The target is Pleckstrin homology domain-containing family F member 1.

Target sequence: MVDHLANTEINSQRIAAVESCFGASGQPLALPGRVLLGEGVLTKECRKKAKPRIFFLFNDILVYGSIVLNKRKYRSQHIIPLEEVTLDLLPETLQAKNRWMIKTAKKSFVVSAASATERQEWISHIEECVRRQLRATGRPPSTEHAAPWIPDKATDICMRCTQTRFSALTRRHHCRKCGFVVCAECSRQRFLLPRLSPKPVRVCSLCYRELAAQQRQEEAEEQGAGSPGQPAHLTGPICGASSGDDDDSDEDKEGSRDGDWPSRVEFYGSGVAWSAFHS

Starting minibinder sequence: SREAERRLRYYREQLRRLLRELNREEREIERRKGFSRGGREEFRRLRERYFREIFRIIQRIAEVIYRLQ

Predicted starting complex, target first:
């Protein structure tokens, strides 16, 4: 089923349509052997509120973006290699249904589907694609994932020191390594995490010490005598203008609408065909 | 409402207690093993144990905050 769709005209047309919706703001998605296997809207939890995002499942990547005009224009394209993906099945509460966590090396986040059926379809298709991709690349399942960002209002104190209370004058920040909401005093340093960003990112004091120690150990193991022992990415002080540091790259510019969008998900190559091709 | 505010305070207090316990255990690992390979593995296991409970409480807080709107 999946392999039968590769290099077909319909598959190429579907991928081209997705590329067209992202336009110049997105990266090309077409590759030999790549197959678009499903698409749909999920509600993604972001730093400040949950927002709708369009998702596209390929045999090798998961792509999502913000919706400017559904089925016509998307922005803020994120591409996640499936070999980095692990799903965490979250318990349901009376108020939080149809949820699961997508854990990746770069970003981990909670999504919710419109129905339990859609949740199960997403989970089963993603897990099968991950399984196939890991087999094809020979990689073990990933065990290192970015922590999900915790909503700002979830805590009134710094999660690192547990002493500083947040207020209009004492702002919240997030550690990009562990996801904790922290005060400025507990997050004065940045560290380069290439899997997350080409630029150094804000981390809490504990994560900084851990990352710096790991870097020194890795450098010593690779080079022996003569390895530099200093963190290369920490000498940049934060001088008053840290607002860019706290932006969630998932923030979209509000279009003229965020109203109803189709709750239906589409998976190409039907469930029966899926089981026939996967043993 | 006053009941929603009481629930918010209750869940935030539970979160604070859980965070203090986690931070205490993290300091203990750092004292014993620093950030050696063994220490980093202990941090990973510790955080996995606490992550689910922290997230459960945060979900409750978010639900209460939504209702206060």
């Amino acid at each position: 089923m999946v392999d039968h769709l590769a290099n077909t005209e319909i598959n190429s047309q579907r991928i081209a349509a997705v590329e067209s919706c992202f336009g110049a703001s997105g990266q090309p998605l077409a590759l030999p052997g790549r197959v678009l296997l499903g698409e749909g809207v999920l509600t993604k939890e972001c730093r400040k509120k949950a927002k709708p995002r369009i998702f596209f499942l390929f045999n090798d990547i998961l792509v999502y973006g913000s919706i400017v005009l559904n089925k016509r224009k998307y922005r803020s394209q994120h591409i996640i290699p499936l070999e980095e993906v692990t799903l965490d099945l979250l318990p349901e509460t009376l108020q939080a249904k149809n949820r699961w966590m997508i854990k990746t090396a770069k970003k981990s986040f909670v999504v919710s589907a419109a129905s339990a059926t859609e949740r199960q379809e997403w989970i089963s298709h993603i897990e099968e694609c991950v399984r196939r991709q890991l087999r094809a690349t020979g990689r073990p399942p990933s065990t290192e994932h970015a922590a999900p960002w915790i909503p700002d209002k979830a805590t009134d104190i710094c999660m690192r020191c547990t002493q500083t209370r947040f207020s209009a004058l004492t702002r919240r920040h997030h550690c990009r390594k562990c996801g904790f909401v922290v005060c400025a005093e507990c997050s004065r340093q940045r560290f380069l995490l290439p899997r997350l960003s080409p630029k150094p990112v804000r981390v809490c004091s504990l994560c900084y010490r851990e990352l710096a120690a790991q870097q020194r150990q890795e450098e010593a193991e690779e080079q022996g005598a003569g390895s530099p022992g200093q963190p290369a990415h920490l000498t940049g002080p934060i001088c008053g203008a840290s607002s860019g540091d706290d932006d969630d790259s998932d923030e979209d510019k509000e279009g003229s609408r965020d109203g109803d969008w189709p709750s239906r998900v589409e998976f190409y190559g039907s469930g029966v065909a899926w089981s026939a091709f996967h043993s | 409402s006053r009941e929603a505010e009481r629930r918010l305070r209750y869940y935030r207090e539970q979160l604070r207690r859980l965070l203090r316990e986690l931070n205490r255990e993290e300091r203990e690992i750092e004292r014993r093993k620093g950030f050696s390979r063994g220490g980093r593995e202990e941090f990973r296991r510790l955080r996995e144990r606490y992550f689910r409970e922290i997230f459960r409480i945060i979900q409750r807080i978010a639900e209460v905050i939504y209702r206060l709107q």

All structures and binding outcomes here are computational predictions, and none has been measured.

## Design 1: position 58

What does Ile58Val do in the binder's second helix? It ranks about the same as the start, which remains the running best. Isoleucine packs against the target's Ile150 and Ala154. Valine keeps both contacts and adds Pro151, so this nonpolar patch seems to tolerate the loss of one carbon.

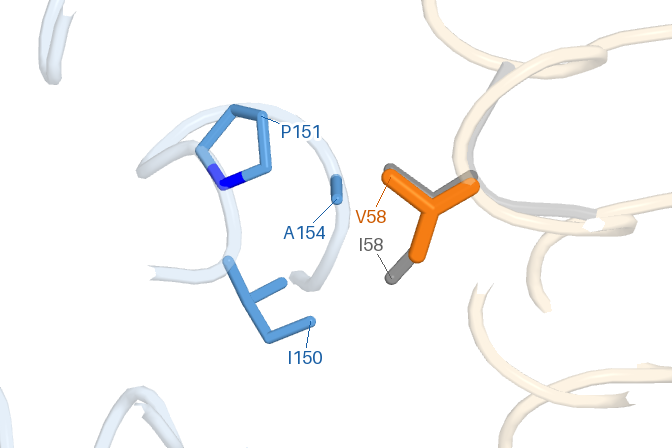
Ile58Val is shown near Ile150, Pro151 and Ala154, with the old side chain gray, the new one orange and target residues blue. These views use one predicted model apiece and draw its polar contacts as dashes; the text follows the consensus of the predictions, so the two can differ.

## Design 2: positions 23, 58 and 60

How does Ile58Val fare alongside Asn23Arg and Arg60Tyr? The three are level with the start by the score and are not kept. In the first helix, Asn23 hydrogen-bonds to the target's Met159 and Arg160, whereas arginine packs on Cys161 and bonds to its backbone. Val58 again reaches Pro151, and Tyr60 meets the target's Thr93 where arginine had no steady partner. New contacts need not improve a ranking.

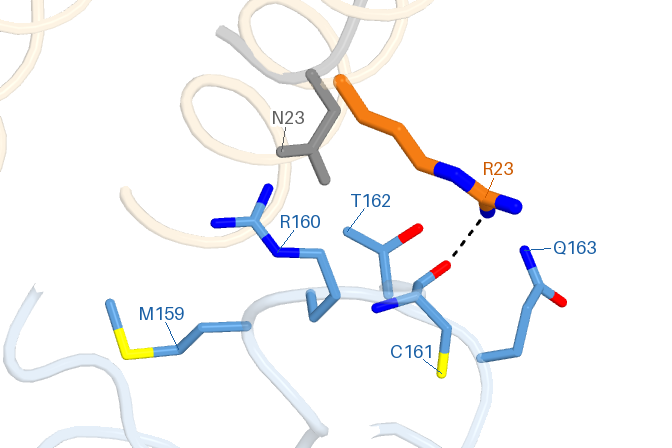
Asn23Arg is shown beside the target stretch from Met159 to Gln163.

## Design 3: position 59

Does Gln59Phe, in the second helix, change the ranking? It performs about as well as the start in silico and is not carried forward. Glutamine lies against the target's Arg99, and the ring also reaches Glu45 and Val110. Lost contacts at binder Leu19 and Arg67 may offset that wider coverage.

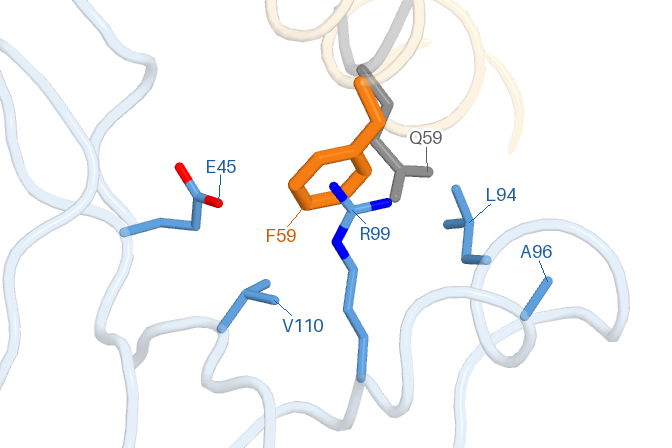
Gln59Phe is shown with the target's Glu45, Arg99, Val110 and nearby residues.

## Design 4: position 23

What about Asn23Arg alone? It ranks alongside the start, which stays the running best. The hydrogen bonds to the target's Met159 and Arg160 again give way to packing and a backbone bond at Cys161. Either polar side chain appears able to serve this loop.

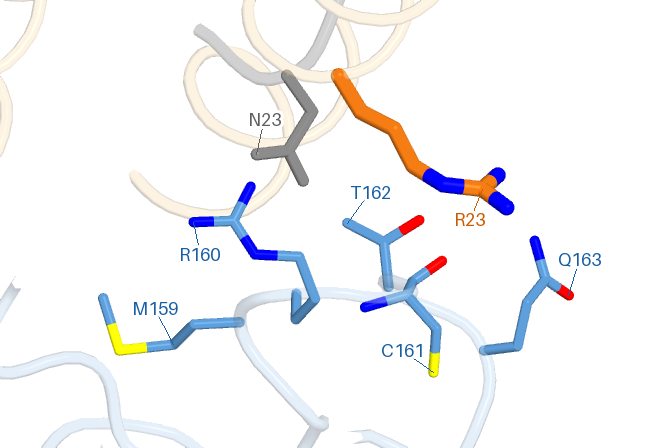
Asn23Arg is shown with target residues including Met159, Arg160 and Cys161.

## Design 5: positions 23, 55 and 59

What happens when Asn23Arg, Phe55Trp and Gln59Phe come together? The design outperforms the start in silico and becomes the running best, with all three carried forward.

In the second helix, Phe55 rests on the target's Leu90, Met101 and Val110. Tryptophan instead lies along the loop formed by Pro148, Trp149, Ile150 and Pro151. Phe59 keeps the Arg99 contact and covers Leu90, Leu94 and Val110, while Arg23 packs on Cys161 and Thr162. The two rings may share out a broad nonpolar surface. The substitutions at 23 and 59 were each neutral alone, but tryptophan is not tested alone, so the gain could depend on the combination.

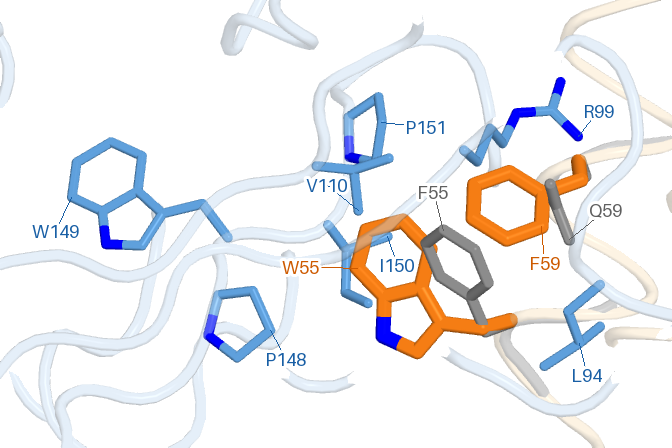
Phe55Trp and Gln59Phe are shown with the target's Leu94, Arg99, Val110 and the loop from Pro148 to Pro151.

## Design 6: positions 35, 58 and 63

How does the running best respond to Phe35Leu, Ile58Asn and Glu63Lys? The result ranks far worse and is discarded. Phe35, in the loop between the binder's helices, covers the target's Leu206, Arg209, Glu210 and Ala213, but leucine retains only Arg209 and Ala213. Asn58 keeps Ala154 while losing Ile150 and Pro151, and its polar amide is probably a poor match for that patch. Glu63 only grazes the target near Lys97 and Arg99, and lysine, with their same charge, finds no steady contact. Any of the three could contribute to the drop.

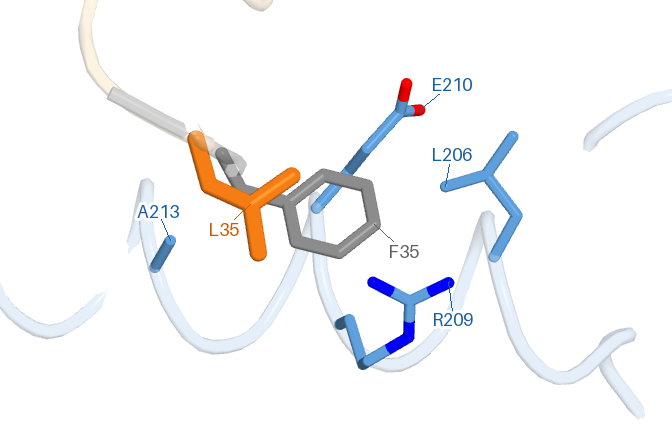
Phe35Leu is shown against the target's Leu206, Arg209, Glu210 and Ala213.

## Design 7: positions 12, 43 and 56

Where do Arg12Lys, Phe43Met and Arg56Ala leave the design? They leave it comparable by the score, and the running best stands. In the first helix, Lys12 trades arginine's hydrogen bond to the target's Lys153 backbone for a salt bridge with Asp156. In the second, Met43 only brushes Leu206, where phenylalanine packed, and Ala56 gives up the Leu94 contact. Either these contacts matter little or the salt bridge compensates.

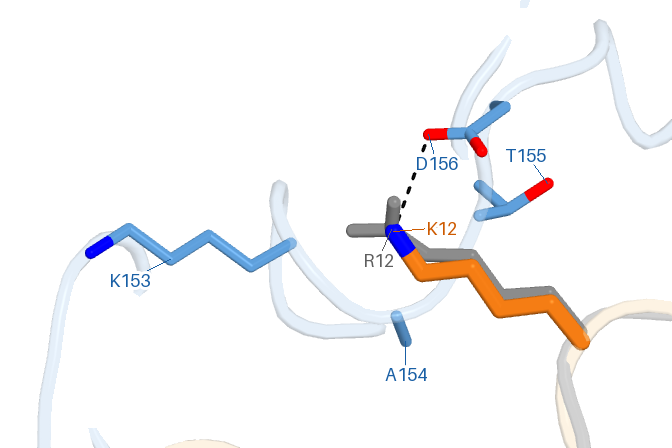
Arg12Lys is shown beside the target's Lys153, Ala154, Thr155 and Asp156.

## Design 8: position 26

What follows from Glu26Gln, which removes a charge from the first helix? The ranking hardly moves, and the substitution is not kept. The salt bridge to the target's Arg160 becomes a hydrogen bond, and packing on Leu206 persists. A neutral polar partner seems sufficient here.

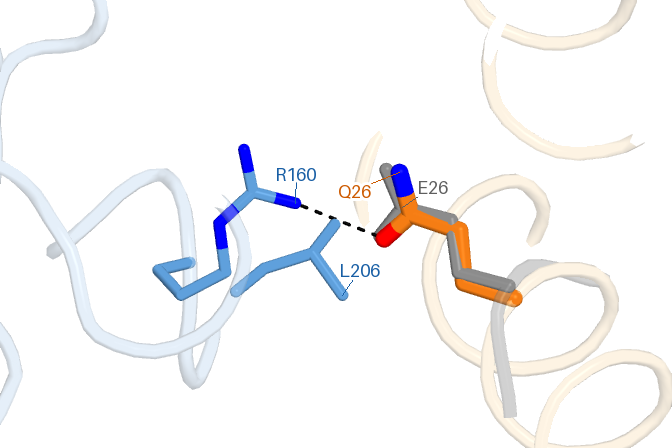
Glu26Gln is shown with the target's Arg160 and Leu206.

## Design 9: positions 54, 55 and 65

How do Ile54Val, Trp55Val and Ile65Tyr play out in the second helix? The design is inferior to the running best by the score and is dropped. Val54 loses isoleucine's contact with the target's Phe180. Val55 leaves the loop from Pro148 to Pro151 and only skims Leu90 and Met101. Tyr65 packs on Lys153 just as isoleucine did. Reduced nonpolar packing is a plausible cause, though no single substitution can be blamed.

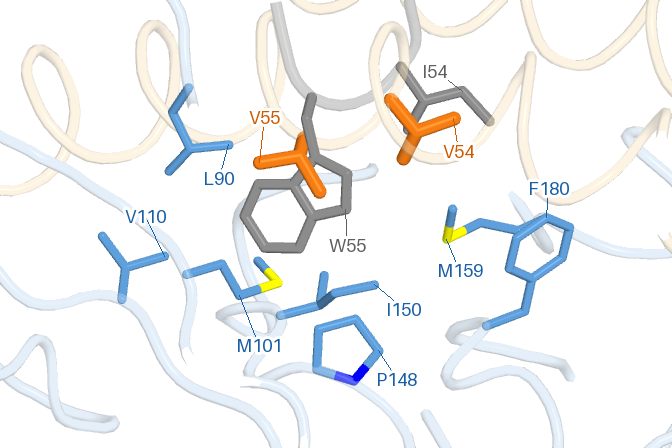
Trp55Val and Ile54Val are shown with target residues including Leu90, Met101, Pro148, Ile150 and Phe180.

## Design 10: position 30

What is the effect of Glu30Ser in the first helix? It roughly matches the running best in silico and is set aside. Glutamate forms a salt bridge with the target's Arg209, while the short serine has no steady contact. The bridge may add little, as often happens when water competes for both charges.

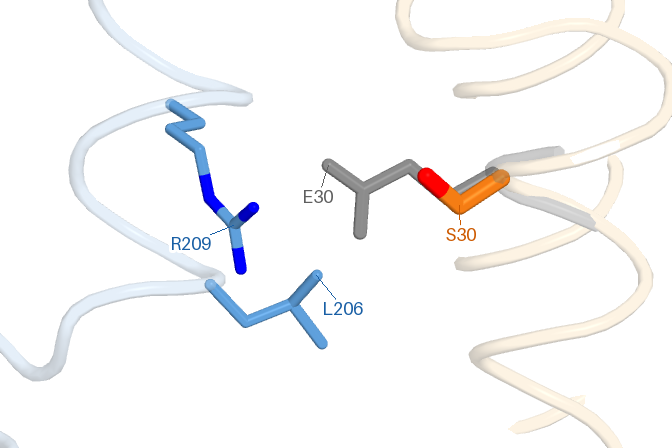
Glu30Ser is shown near the target's Leu206 and Arg209.

## Design 11: position 36

Does Ser36Thr in the binder's loop make a difference? It ranks about the same, so serine stays. Both side chains only graze the target's Gln217, which suggests the added methyl group has little to pack against.

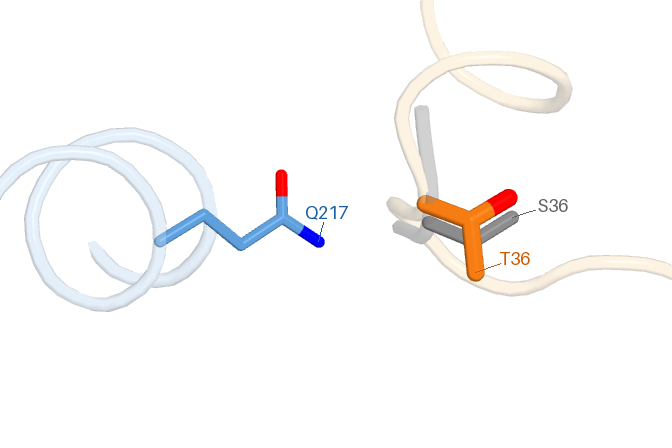
Ser36Thr is shown near the target's Gln217.

## Design 12: positions 35, 52 and 66

What comes of Phe35Tyr, Arg52Gln and Tyr66Leu? Together they are on a par with the running best by the score, and none is kept. Tyr35 preserves ring packing on the target's Leu206, Arg209 and Glu210, but loses Ala213 and a backbone hydrogen bond to Gln217. In the second helix, Gln52 stays on Pro91 without arginine's salt bridge to Asp88. Position 66 only brushes Lys97 with either side chain. An aromatic ring at 35 may be enough to maintain that patch.

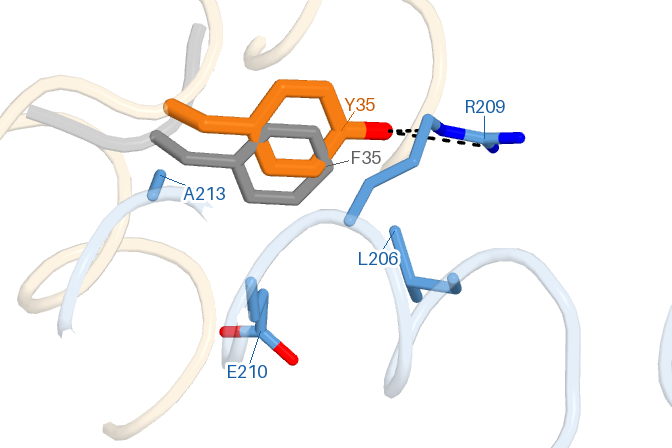
Phe35Tyr is shown with the target's Leu206, Arg209, Glu210 and Ala213.

## Design 13: positions 26, 40 and 56

How do Glu26Asp, Arg40Ala and Arg56Asn compare? They produce no clear change in rank, and the running best is retained. Asp26 still pairs with the target's Arg160 and packs on Leu206, and Asn56 still touches Leu94. In the second helix, Ala40 loses arginine's packing on Glu210 and Gln214 and its hydrogen bond to Gln217. Those contacts appear dispensable in this combination.

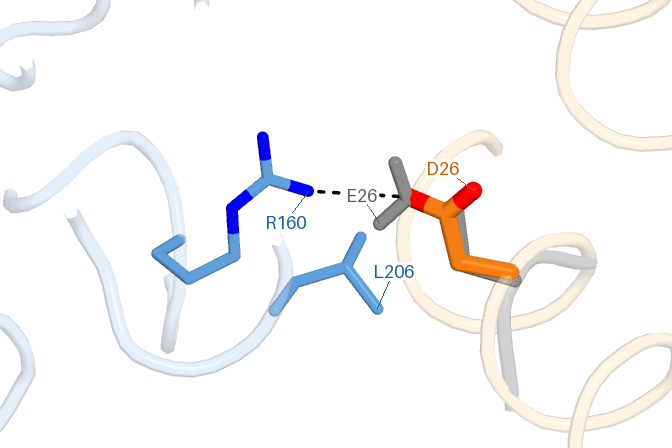
Glu26Asp is shown with the target's Arg160 and Leu206.

## Design 14: position 62

What does Ala62Leu do in the second helix? It is superior by the score and is carried forward in the new running best. Alanine has no steady target contact, whereas leucine packs on Pro151, taking over that contact from binder Ile58. Binder Tyr66 also now packs on the target's Glu45 and Ala50 and hydrogen-bonds to Glu45. The longer nonpolar side chain probably fills spare room and may help seat this end of the helix.

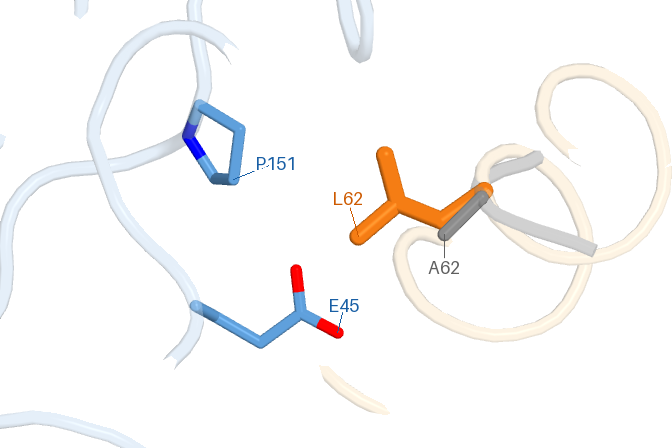
Ala62Leu is shown with the target's Glu45 and Pro151.

## Design 15: position 58

And how does Ile58Tyr fare in this setting? It underperforms the running best in silico, so isoleucine stays. Tyrosine hydrogen-bonds to the target's Glu45 and packs on Pro151, Lys153 and Ala154, but leaves Ile150. Its neighbors lose contacts too: binder Trp55 with Trp149, Ile61 with Ala154, and Leu62 with Pro151. Since the smaller valine was tolerated earlier, the ring may be crowding this site.

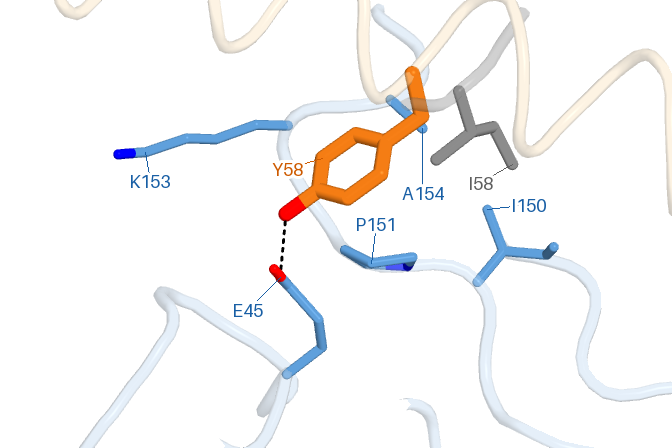
Ile58Tyr is shown with the target's Glu45, Ile150, Pro151, Lys153 and Ala154.

## The resulting binder

The best design overall is design 14, carrying Asn23Arg, Phe55Trp, Gln59Phe and Ala62Leu. It ranks far better than the start, and its interface is predicted with confidence.

Final sequence: SREAERRLRYYREQLRRLLRELRREEREIERRKGFSRGGREEFRRLRERYFREIWRIIFRILEVIYRLQ

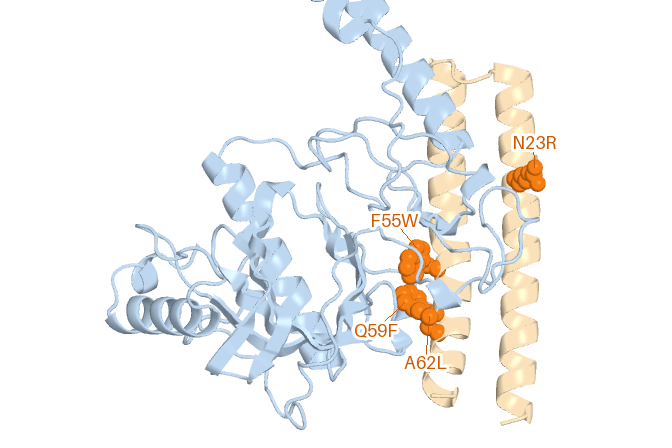
The final complex shows the target in pale blue and the binder in pale orange, with side chains that differ from the start as orange spheres.

## What this target wants

The predictions favor a well-fitted nonpolar face on the binder's second helix. Tryptophan at 55 and phenylalanine at 59, supported as part of a combination, cover the target's Pro148 to Pro151 loop, Leu90 and Val110. Leucine at 62, against Pro151, is the one substitution that improves the ranking alone. Position 58 suits a compact branched residue, isoleucine or valine, against Ile150 and Ala154. In the binder's loop, an aromatic ring at 35 appears to suit the target helix around Leu206 and Arg209.

Polar positions are more forgiving. Binder position 23 accepts asparagine or arginine, position 26 accepts an acid or glutamine opposite the target's Arg160, and the salt bridge from 30 can go with little predicted cost.

The predictions argue against tyrosine at 58. With less certainty, because the substitutions came in groups, they also disfavor shrinking 54 and 55 to valine, and combining leucine at 35 with asparagine at 58 and lysine at 63.